# Reading an Antibody's Grip on a Bacterial Tyrosine Phosphatase

The surface this antibody covers is mostly greasy, with a tryptophan and a methionine at its heart and a few polar and charged residues among them. It belongs to the target, a bacterial protein tyrosine phosphatase, possibly one domain of a longer protein. Every structure and every binding effect described here is computed; none has been measured in a laboratory.

Target sequence: MFVCSHNRARSPTAAWVFAQLPDTETKSAGLSEYAVNRLTPELIAWAEVVFVMERAQKSKLIKLFGTMAAGKRIVVLGVRDEYECMDPGLISLLEAKSAPWRPPPRTA

Starting antibody, heavy and light variable domains: VH: QVQLQQSGPGLVKPSQTLSLTCTVAGGSVSSRNYYWSWIRQPAGKGLEWIGRILNPGYTNYNPSLKSRVTISVDTSKNQFSLRLSSVTAEDTAVYYCARSFALRGRAPNGMDVWGKGTTVTVSS VL: AIRMTQSPSSLSASVGDRVTITCQASQDVFMPLNWYQQKPGKAPKLLIYVAKKLQTGVPSRFSGSGFGTDFTFTISSLQPEDIATYYCQQVFSLPLTFGQGTKLEIK

A model of the two together, with the target as the first chain:
């Protein structure tokens, strides 16, 4: 599960990066009430891991969803809101930041 | 400038294995920047994605075909191939090979180069 | 698998008309959506990728828009050579899936 503020750039792009992996289901949402797909308790329950783009989003997620969020593994990727959706620079950054949670490439 | 040249038999008997080959001209099948894909289209119907391969041997298959499909690369001949086992009349279609950009800091891609297609009929 | 539904299934228009085709995904695909043109007996040709970007060598009368589940493909002024079947394709998640196609004919 990938979460940013408005669900227009960072979280959809991250979801796409992970959706290319075999046997991996991804969803994305936003914390703003104006988000394209607003984060819900059902989406949190569905997720094995929740990725947020900034530390402040982790704090807001926990504040809004309480114990449901506190019991989840929440990872902060450290990606600022500086890109449009599917920007090559954003894709490269998300690939780099998410590498510990993706299988390594089989060859170069 | 890159071209995809298709070859393989147009007639296959039921229960046999369909084998098609696509030769890359003006580029390299071992380029890590591209997926090499197979797509099929039954007569008068829509397109179905079969699967893709990233050299060296990273593959993704349509779950509807996964147990029957193998996609492979032969770097010495600059080719990639489709094998579809246990064919039935439902596998009768035009088969296309195609190229698209792989995930490596690139914008998500369309299939920008296609082969001309191979008409395959499964008939006893 | 994400189902892609195109509207209309077929369409007749006159040369010079503005033509619009829509594509709807059963789930969010956000932006990784392509449009292809297929002429009878030919392989598909990529026109639009990432919902709105024009492929190199494609005439500027073709355009695309949309985000999320609802996408639009437009021909601003229909030409005789634009007779074809048009397909959308999502490349957001595996398996990659195409719409059922829209057959465009000249009146």
């Amino acid at each position: 599960m990938f979460v940013c503020s408005h669900n227009r750039a960072r979280s959809p792009t991250a979801a796409w990066v992970f959706a290319q992996l075999p046997d991996t289901e991804t969803k994305s949402a936003g914390l703003s009430e104006y988000a394209v797909n607003r984060l819900t308790p059902e989406l949190i329950a569905w997720a094995e891991v929740v990725f947020v783009m900034e530390r402040a989003q982790k704090s807001k997620l926990i504040k809004l969803f309480g114990t449901m969020a506190a019991g989840k593994r929440i990872v902060v990727l450290g990606v600022r809101d500086e890109y449009e959706c599917m920007d090559p620079g954003l894709i490269s950054l998300l690939e780099a930041k998410s590498a510990p949670w993706r299988p390594p490439p089989r060859t170069a | 400038q890159v071209q995809l040249q298709q070859s393989g038999p147009g007639l296959v008997k039921p229960s046999q294995t369909l084998s098609l080959t696509c030769t890359v001209a003006g580029g390299s099948v071992s380029s890590r920047n591209y997926y090499w894909s197979w797509i099929r289209q039954p007569a008068g119907k829509g397109l179905e994605w079969i699967g893709r391969i990233l050299n060296p041997g990273y593959t993704n298959y349509n779950p509807s075909l996964k147990s029957r499909v193998t996609i492979s690369v032969d770097t010495s001949k600059n080719q990639f191939s489709l094998r579809l086992s246990s064919v039935t009349a439902e596998d009768t279609a035009v088969y296309y090979c195609a190229r698209s950009f792989a995930l490596r800091g690139r914008a998500p891609n369309g299939m920008d180069v296609w082969g001309k297609g191979t008409t395959v009929t499964v008939s006893s | 698998a994400i189902r892609m539904t195109q509207s209309p299934s077929s369409l007749s228009a006159s040369v010079g008309d503005r033509v619009t085709i829509t594509c709807q995904a059963s789930q969010d695909v956000f932006m990784p959506l392509n449009w292809y043109q297929q002429k009878p007996g030919k392989a598909p040709k990529l026109l639009i990728y990432v919902a709105k970007k024009l492929q190199t060598g494609v005439p500027s009368r073709f355009s695309g828009s949309g985000f999320g589940t609802d996408f639009t493909f437009t021909i601003s002024s229909l030409q005789p050579e634009d007779i074809a079947t048009y397909y959308c394709q999502q490349v957001f998640s595996l398996p990659l899936t195409f719409g059922q196609g829209t057959k465009l004919e000249i009146k």

Residues are numbered sequentially along each chain, not by an antibody scheme. On the target, W16, V17 and Q20 lie on one helix, E95 on another, and C85 and M86 in a loop. In the starting model, heavy L103 and P108 cover W16 together with light P32 and F92. Light M31, P32 and V50 rest against M86, light F30 meets P12, and heavy Y58 meets P22. The backbone of heavy G105 hydrogen-bonds to E95. This antibody is the first template; a variant that improves on it replaces it.

## Light F92W

Light F92, in CDR-L3, lies against the target's A15 and W16, and its backbone hydrogen-bonds to Q20. If F92W were made, would you call the result a stronger or weaker binder?

Prediction: weaker. The template stays. W92 is not placed reliably enough to read its contacts. Tryptophan is larger than phenylalanine, so a likely reason is that the space beside W16 does not easily take the extra bulk.

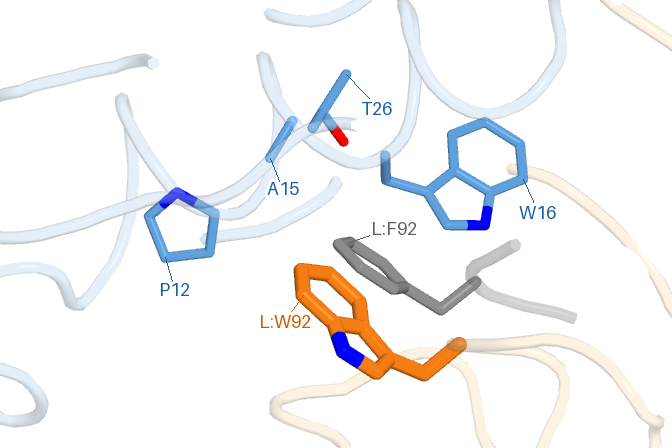
Light F92W, with the old side chain in gray, the new one in orange and target residues P12, A15, W16 and T26 in blue. In every panel, a dashed line is a polar contact in that particular model; only those that persist from model to model count as bonds in the text.

## Heavy Y58T

Heavy Y58, in CDR-H2, rests its ring on the target's P22. Would the Y58T variant bind the target more tightly than the template does, or more loosely?

Prediction: neither; it binds about as well. The template is kept. T58 gives up P22 and only grazes R106. Threonine is much smaller than tyrosine, so the ring's contact with P22 probably contributes little here.

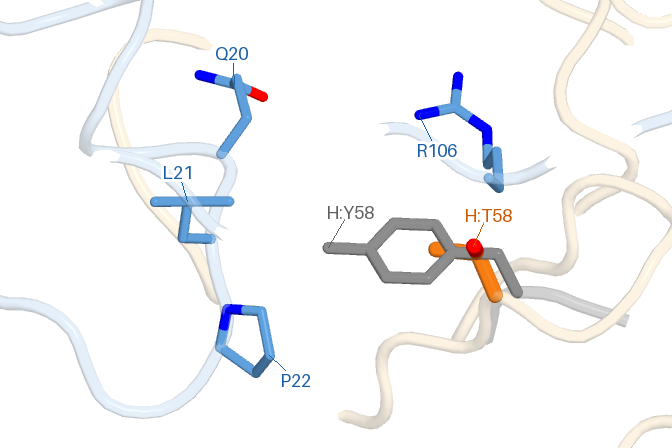
Heavy Y58T beside target residues Q20, L21, P22 and R106.

## Light F92W and light S93I

Here F92W returns with a neighbor. F92 still covers A15 and W16 and bonds to Q20 through its backbone, while S93 makes only slight contact with A19. Up, down or flat: how does this double variant affect binding?

Prediction: down. The template does not change. Neither new side chain has a dependable position. F92W is also weaker alone, so its bulk may well explain the drop; what S93I adds cannot be told.

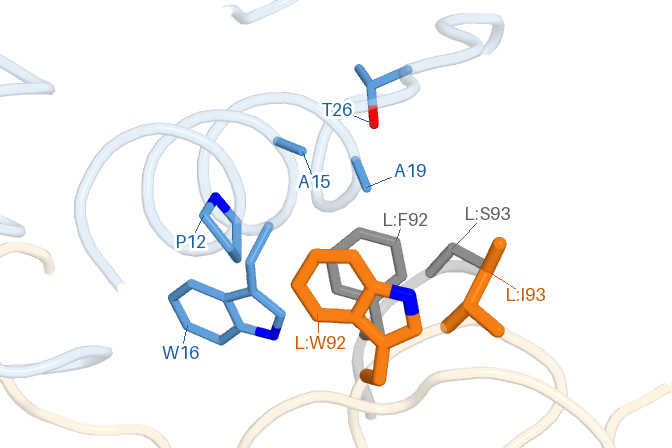
Light F92W and S93I near target residues P12, A15, W16, A19 and T26.

## Heavy P108L and light F30I

Heavy P108, in CDR-H3, sits against the target's W16 and M86. Light F30, in CDR-L1, covers P12. How does the variant with P108L and F30I compare with the template in its affinity for the target?

Prediction: it falls short. The template holds. Neither L108 nor I30 is modelled with enough certainty to read. F30I removes an aromatic ring beside P12, which may matter, but the two mutations' shares cannot be separated.

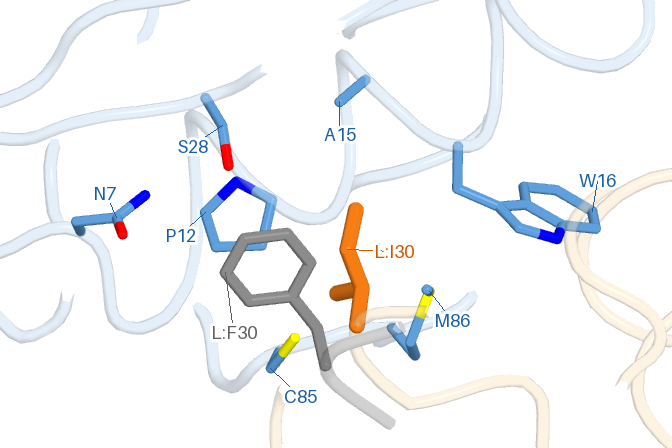
Light F30I near target residues N7, P12, A15, W16, S28, C85 and M86.

## Heavy R104I and heavy G105K

These neighbors in CDR-H3 both face the target's E95: R104 touches it lightly, and G105 hydrogen-bonds to it through its backbone. Does the double variant gain or lose affinity for the target?

Prediction: it loses affinity. The template remains. The new side chains have no trustworthy placement. R104I takes a positive charge away from near the acidic E95, a plausible cost, though K105 brings one back and the pair cannot be untangled.

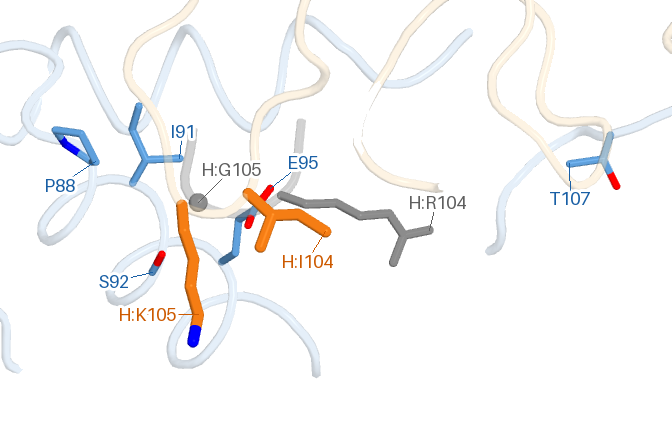
Heavy R104I and G105K near target residues P88, I91, S92, E95 and T107.

## Light D28G

Light D28, in CDR-L1, makes slight contact with the target's N37. If D28G were made, would the result be a stronger or a weaker binder?

Prediction: neither; comparable to before. The template is unchanged. G28 has no lasting contact with the target, and little was there to lose. The model also drops a hydrogen bond from heavy R52 to Q20, and the contacts do not explain why that costs nothing.

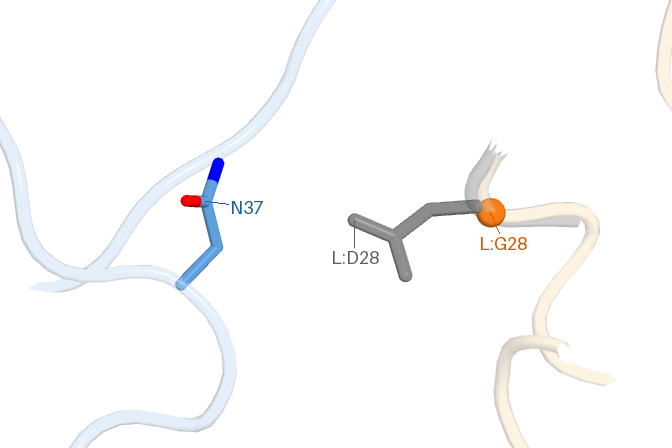
Light D28G beside target residue N37.

## Heavy A107W and light V91H

Heavy A107, in CDR-H3, just reaches the target's M86 and I91. Light V91, in CDR-L3, hydrogen-bonds to W16 through its backbone. Would you expect this double variant to bind more tightly or more loosely than the template?

Prediction: more tightly. Both mutations are carried forward in a new template. W107 spreads over E84, M86, D87 and P88, while H91 keeps the backbone bond to W16. Heavy R104 gains a salt bridge with E95 and P108 reaches I91, but Y58 leaves P22, V50 leaves M86 and G105 loses its bond to E95. The large aromatic W107 probably helps by covering M86 and P88, but no variant isolates it from V91H.

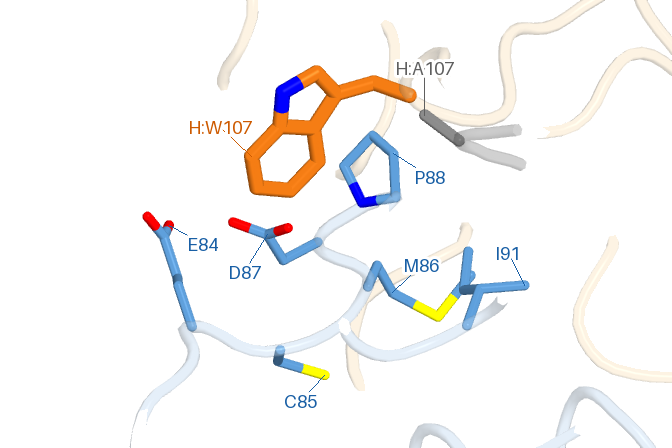
Heavy A107W near target residues E84, C85, M86, D87, P88 and I91.

## Heavy W107G and light P32I

W107 now covers the target's E84, M86, D87 and P88, and light P32, in CDR-L1, lies against W16 and M86. Up, down or flat for the variant that changes both?

Prediction: down, and by a large margin. The template stands. Neither G107 nor I32 can be placed with confidence. Both original residues cover M86, so lost greasy contact there is a reasonable guess, but not which mutation does the greater harm.

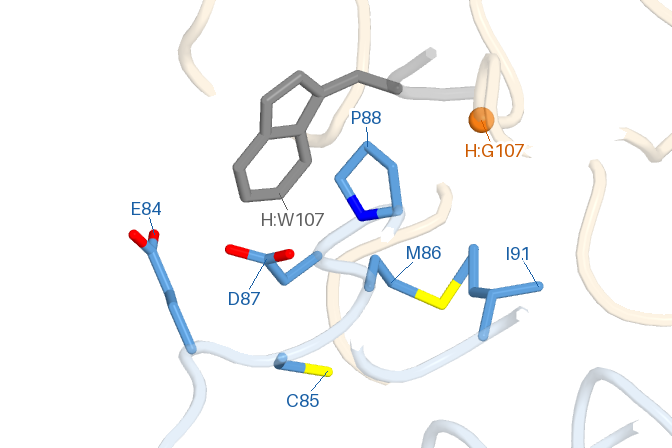
Heavy W107G, with the variant laid onto the template's pose, near target residues E84, C85, M86, D87, P88 and I91.

## Light P32A and light S93G

P32 again covers the target's W16 and M86, and S93 touches A19 lightly. How does the variant with P32A and S93G compare with the template in affinity?

Prediction: it falls short of the template, which is retained. A32 keeps only a faint touch on W16 and M86, and G93 holds nothing steadily. Heavy L103 gains W16 and light V50 gains M86, yet heavy R104, light F30 and light M31 lose contacts with E95, N7 and M86. Alanine's smaller side chain probably covers W16 and M86 less well, though S93G may share the blame.

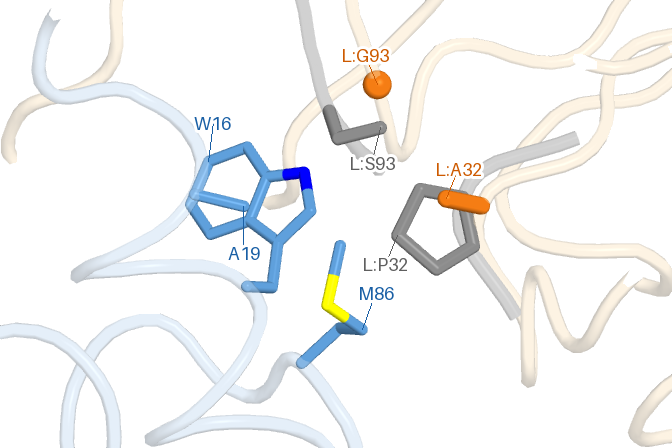
Light P32A and S93G near target residues W16, A19 and M86.

## Light S93P

This time S93, with its light touch on the target's A19, changes alone. Does the S93P variant gain or lose affinity for the target?

Prediction: it loses affinity. The template is not replaced. P93 makes no steady contact itself, and the losses appear nearby: H91 gives up its backbone bond to W16, P32 leaves W16, and M31 leaves M86. New heavy-chain contacts, Y35 with Q20, P56 with T107 and Y58 with P22, do not make up for them. Proline is more rigid than serine, so it may disturb the loop that holds H91.

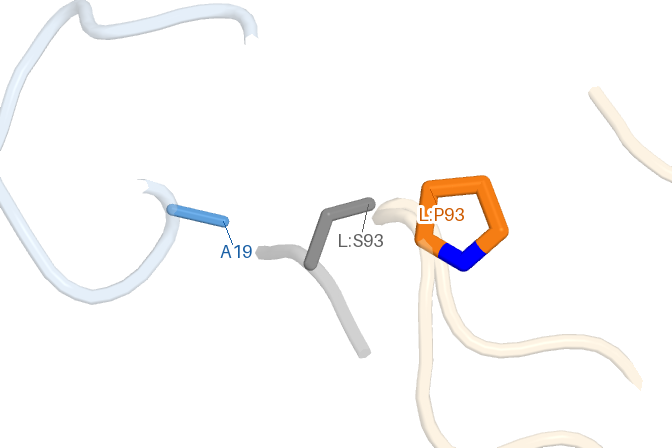
Light S93P beside target residue A19.

## Heavy G57Y and heavy W107K

Heavy G57, in CDR-H2, only brushes the target's R106, while W107 covers E84, M86, D87 and P88. If both mutations were made, would you call the result stronger or weaker?

Prediction: much weaker. The template carries on. Neither Y57 nor K107 has a position worth interpreting. Lysine's positive charge might seem suited to the acidic E84 and D87, but evidently it does not rescue this pair, and the contacts cannot say which mutation hurts more.

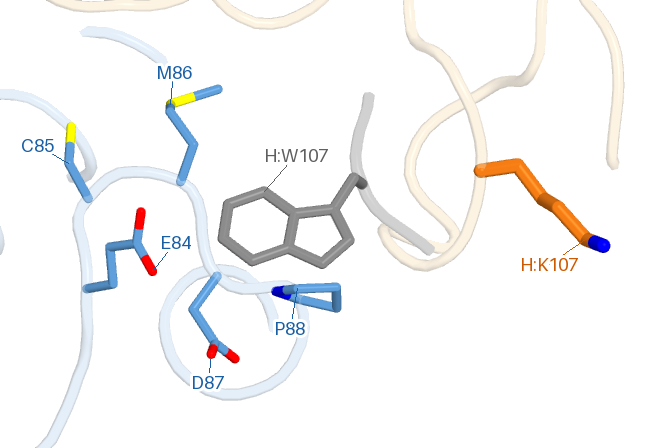
Heavy W107K, with the variant laid onto the template's pose, near target residues E84, C85, M86, D87 and P88.

## Heavy Y58H and light P32G

In this template heavy Y58 has only a passing contact with the target's Q20, while light P32 lies on W16 and M86. Does the variant with Y58H and P32G bind more tightly or more loosely than the template?

Prediction: far more loosely. The template survives. Neither replacement is confidently placed. Glycine has no side chain to cover W16 and M86, which may be the larger loss, but Y58H changes at the same time and its share is unknown.

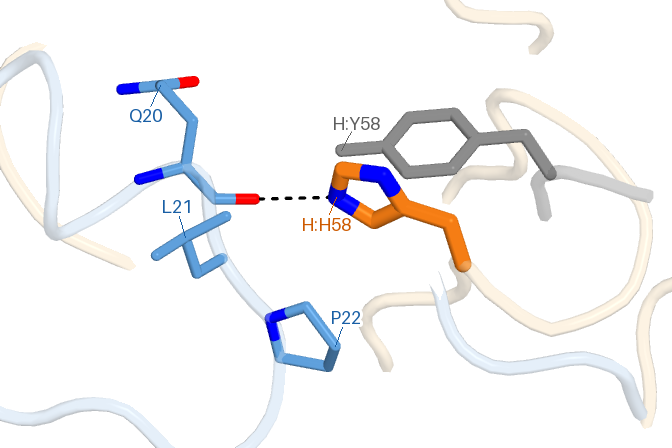
Heavy Y58H near target residues Q20, L21 and P22.

## Heavy W107G and light D28I

W107G appears again, with a different partner. W107 still covers the target's E84, M86, D87 and P88; light D28 now hydrogen-bonds to N37. Up, down or flat?

Prediction: up. G107 and I28 both enter the new template. The whole binder shifts on the target. G107 makes only slight contact with W16 and I91, while I28 settles against V36. Heavy Y58 returns to P22 and L103 reaches V17 and E95, though R104 loses its salt bridge with E95 and P108 leaves I91. Nonpolar I28 suits nonpolar V36, a likely part of the gain, but the shift and the paired mutations prevent a clean assignment.

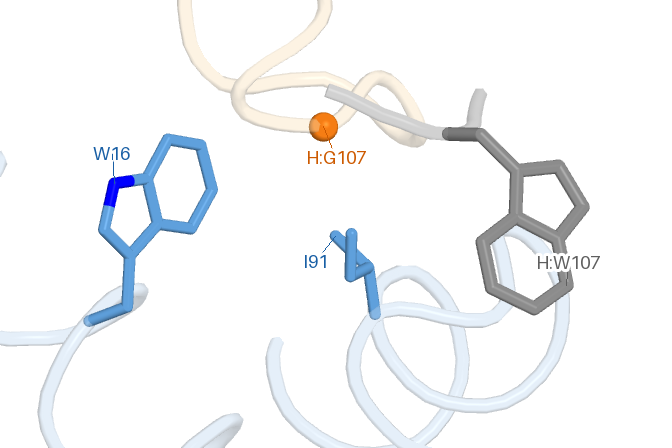
Heavy W107G, with the old binder laid onto the new pose, near target residues W16 and I91.

## Light F30W

Light F30 now rests against the target's N7, P12 and V36. How does the F30W variant compare with the template in its affinity for the target?

Prediction: it outperforms the template and takes its place, carrying W30 forward. W30 keeps all three contacts and adds hydrogen bonds to N7, one to its backbone and one to its side chain. Tryptophan offers a large aromatic surface and can also hydrogen-bond, which phenylalanine's side chain cannot; that is the likely advantage.

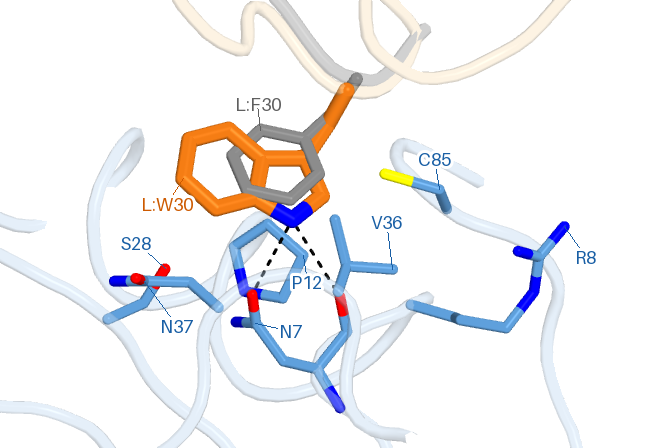
Light F30W near target residues N7, R8, P12, S28, V36, N37 and C85.

## Heavy F101P and heavy R104K

Heavy F101, in CDR-H3, has no steady contact with the target. R104 hydrogen-bonds to E95 through its backbone. Does this double variant gain or lose affinity?

Prediction: it loses a great deal. The template is kept. P101 still makes no steady contact, K104 keeps the backbone bond, and light V50 and F67 even gain M86 and C85. The contacts therefore do not explain the fall. Perhaps F101 supports its own loop, a role proline could not fill in the same way.

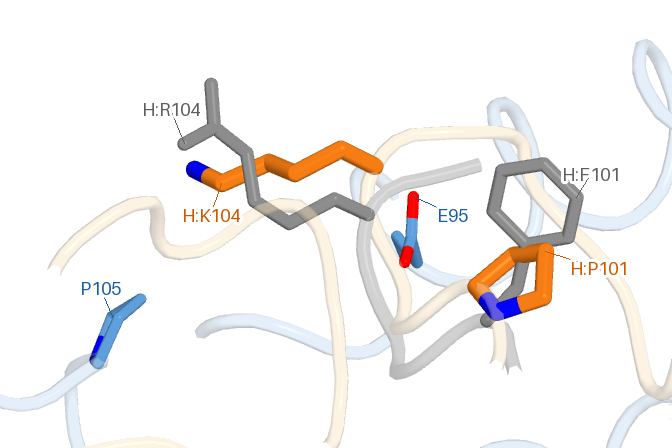
Heavy F101P and R104K near target residues E95 and P105.

## Heavy F101P and light P32I

F101 still lacks a steady target contact, and light P32 now rests on the target's M86. If F101P and P32I were made together, would the binder be stronger or weaker?

Prediction: much weaker. The template persists. Neither new residue is modelled reliably, so the contacts offer no explanation. Each mutation also appears in another far weaker pair, but never alone.

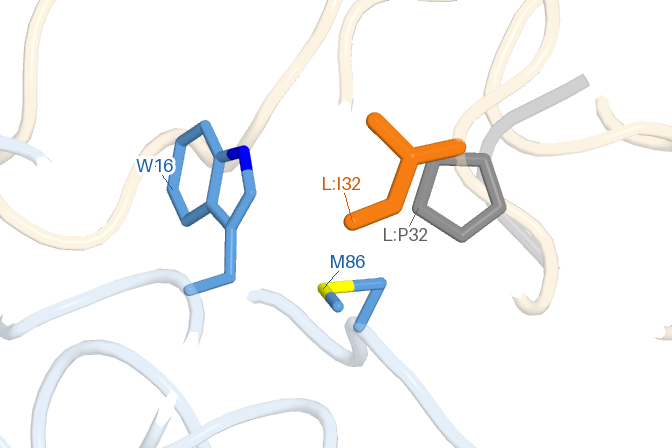
Light P32I near target residues W16 and M86.

## Light V29I and light P32I

Light V29, in CDR-L1, has no steady contact with the target; P32 lies on M86. Would this variant bind more tightly than the template, or more loosely?

Prediction: far more loosely. The template is untouched. I29 still makes no steady contact. I32 covers both W16 and M86, and V50 gains M86, but light F92 loses W16 and M86. Isoleucine is bulkier than proline and may crowd F92 out, though V29I cannot be excluded as a cause.

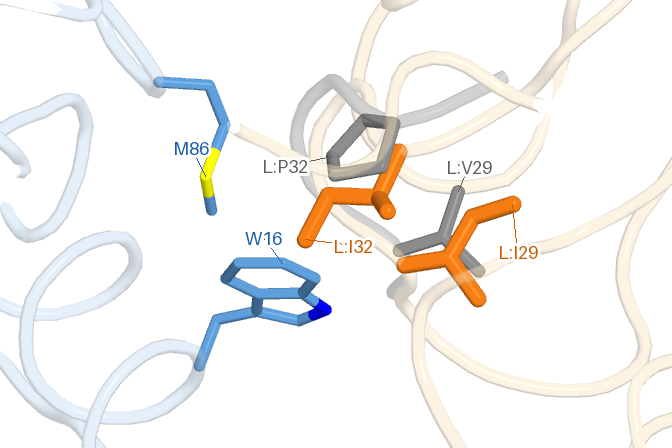
Light V29I and P32I near target residues W16 and M86.

## Heavy G105E

Heavy G105 hydrogen-bonds to the target's E95 through its backbone. Up, down or flat when G105E is made alone?

Prediction: down, by a wide margin. The template remains as it was. E105 loses the bond and finds no steady replacement. Light W30 also leaves V36, and heavy R104 comes near R102, which carries the same charge. A negative side chain close to the acidic E95 is probably unwelcome.

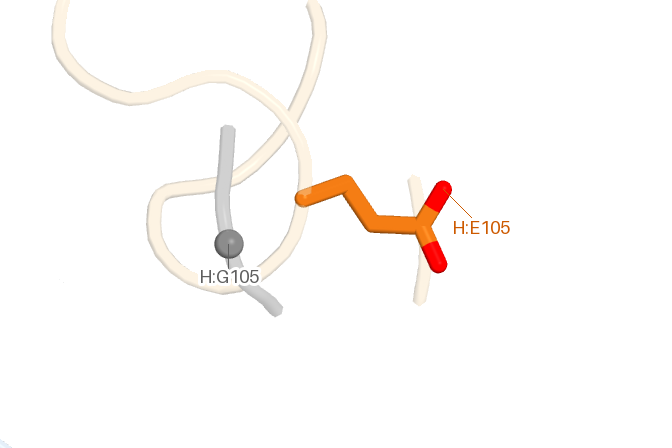
Heavy G105E, with the old binder laid onto the new pose and no target residue close enough to be drawn.

## The design that emerges

The best design is the template created by light F30W. Compared with the start, it carries heavy A107G, reached by way of tryptophan, and light D28I, F30W and V91H. It is predicted to bind far better than the starting antibody, with moderate confidence in the modelled interface.

Final antibody, heavy and light variable domains: VH: QVQLQQSGPGLVKPSQTLSLTCTVAGGSVSSRNYYWSWIRQPAGKGLEWIGRILNPGYTNYNPSLKSRVTISVDTSKNQFSLRLSSVTAEDTAVYYCARSFALRGRGPNGMDVWGKGTTVTVSS VL: AIRMTQSPSSLSASVGDRVTITCQASQIVWMPLNWYQQKPGKAPKLLIYVAKKLQTGVPSRFSGSGFGTDFTFTISSLQPEDIATYYCQQHFSLPLTFGQGTKLEIK

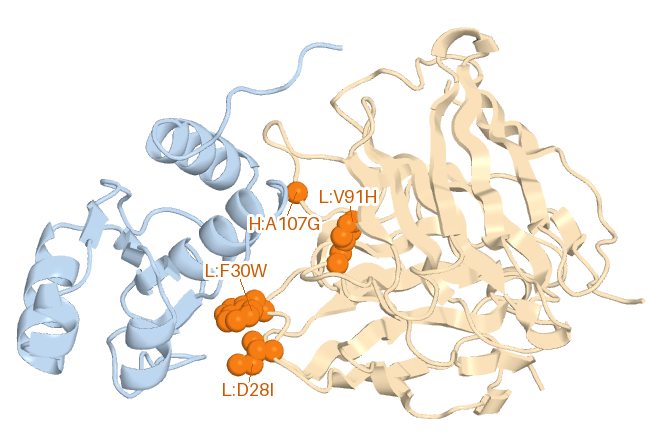
The whole final complex, with the target in pale blue, the binder in pale orange and the side chains that differ from the start as orange spheres.

## What this target wants from a binder

The predictions favor a light chain that covers the target's greasy patches closely. At light 30 they favor a large aromatic that can also hydrogen-bond: tryptophan meets N7, P12 and V36 and improves on phenylalanine by itself. At light 28, a nonpolar side chain facing V36 looks promising, though isoleucine was tried only alongside heavy W107G.

Around W16 and M86, the predictions favor keeping light P32 and F92. Alanine, glycine and isoleucine at 32 all accompany weaker predicted binding, always with a second mutation present. Tryptophan at 92 is weaker even alone, so more aromatic surface is not always better. Light S93 is best left as it is: proline there is harmful alone, while glycine and isoleucine were tested only in losing pairs.

On the heavy chain, G105 is worth keeping for its backbone bond to E95. Glutamate there is strongly unfavorable, and lysine fares poorly in a pair. R104 and F101 also merit caution, but their mutations were never isolated. Position 107 is less settled: tryptophan and glycine each appear in an improving pair, while glycine also appears in a failing one, so its partners and the binder's pose seem to matter. Y58 looks more forgiving, since threonine alone changes little.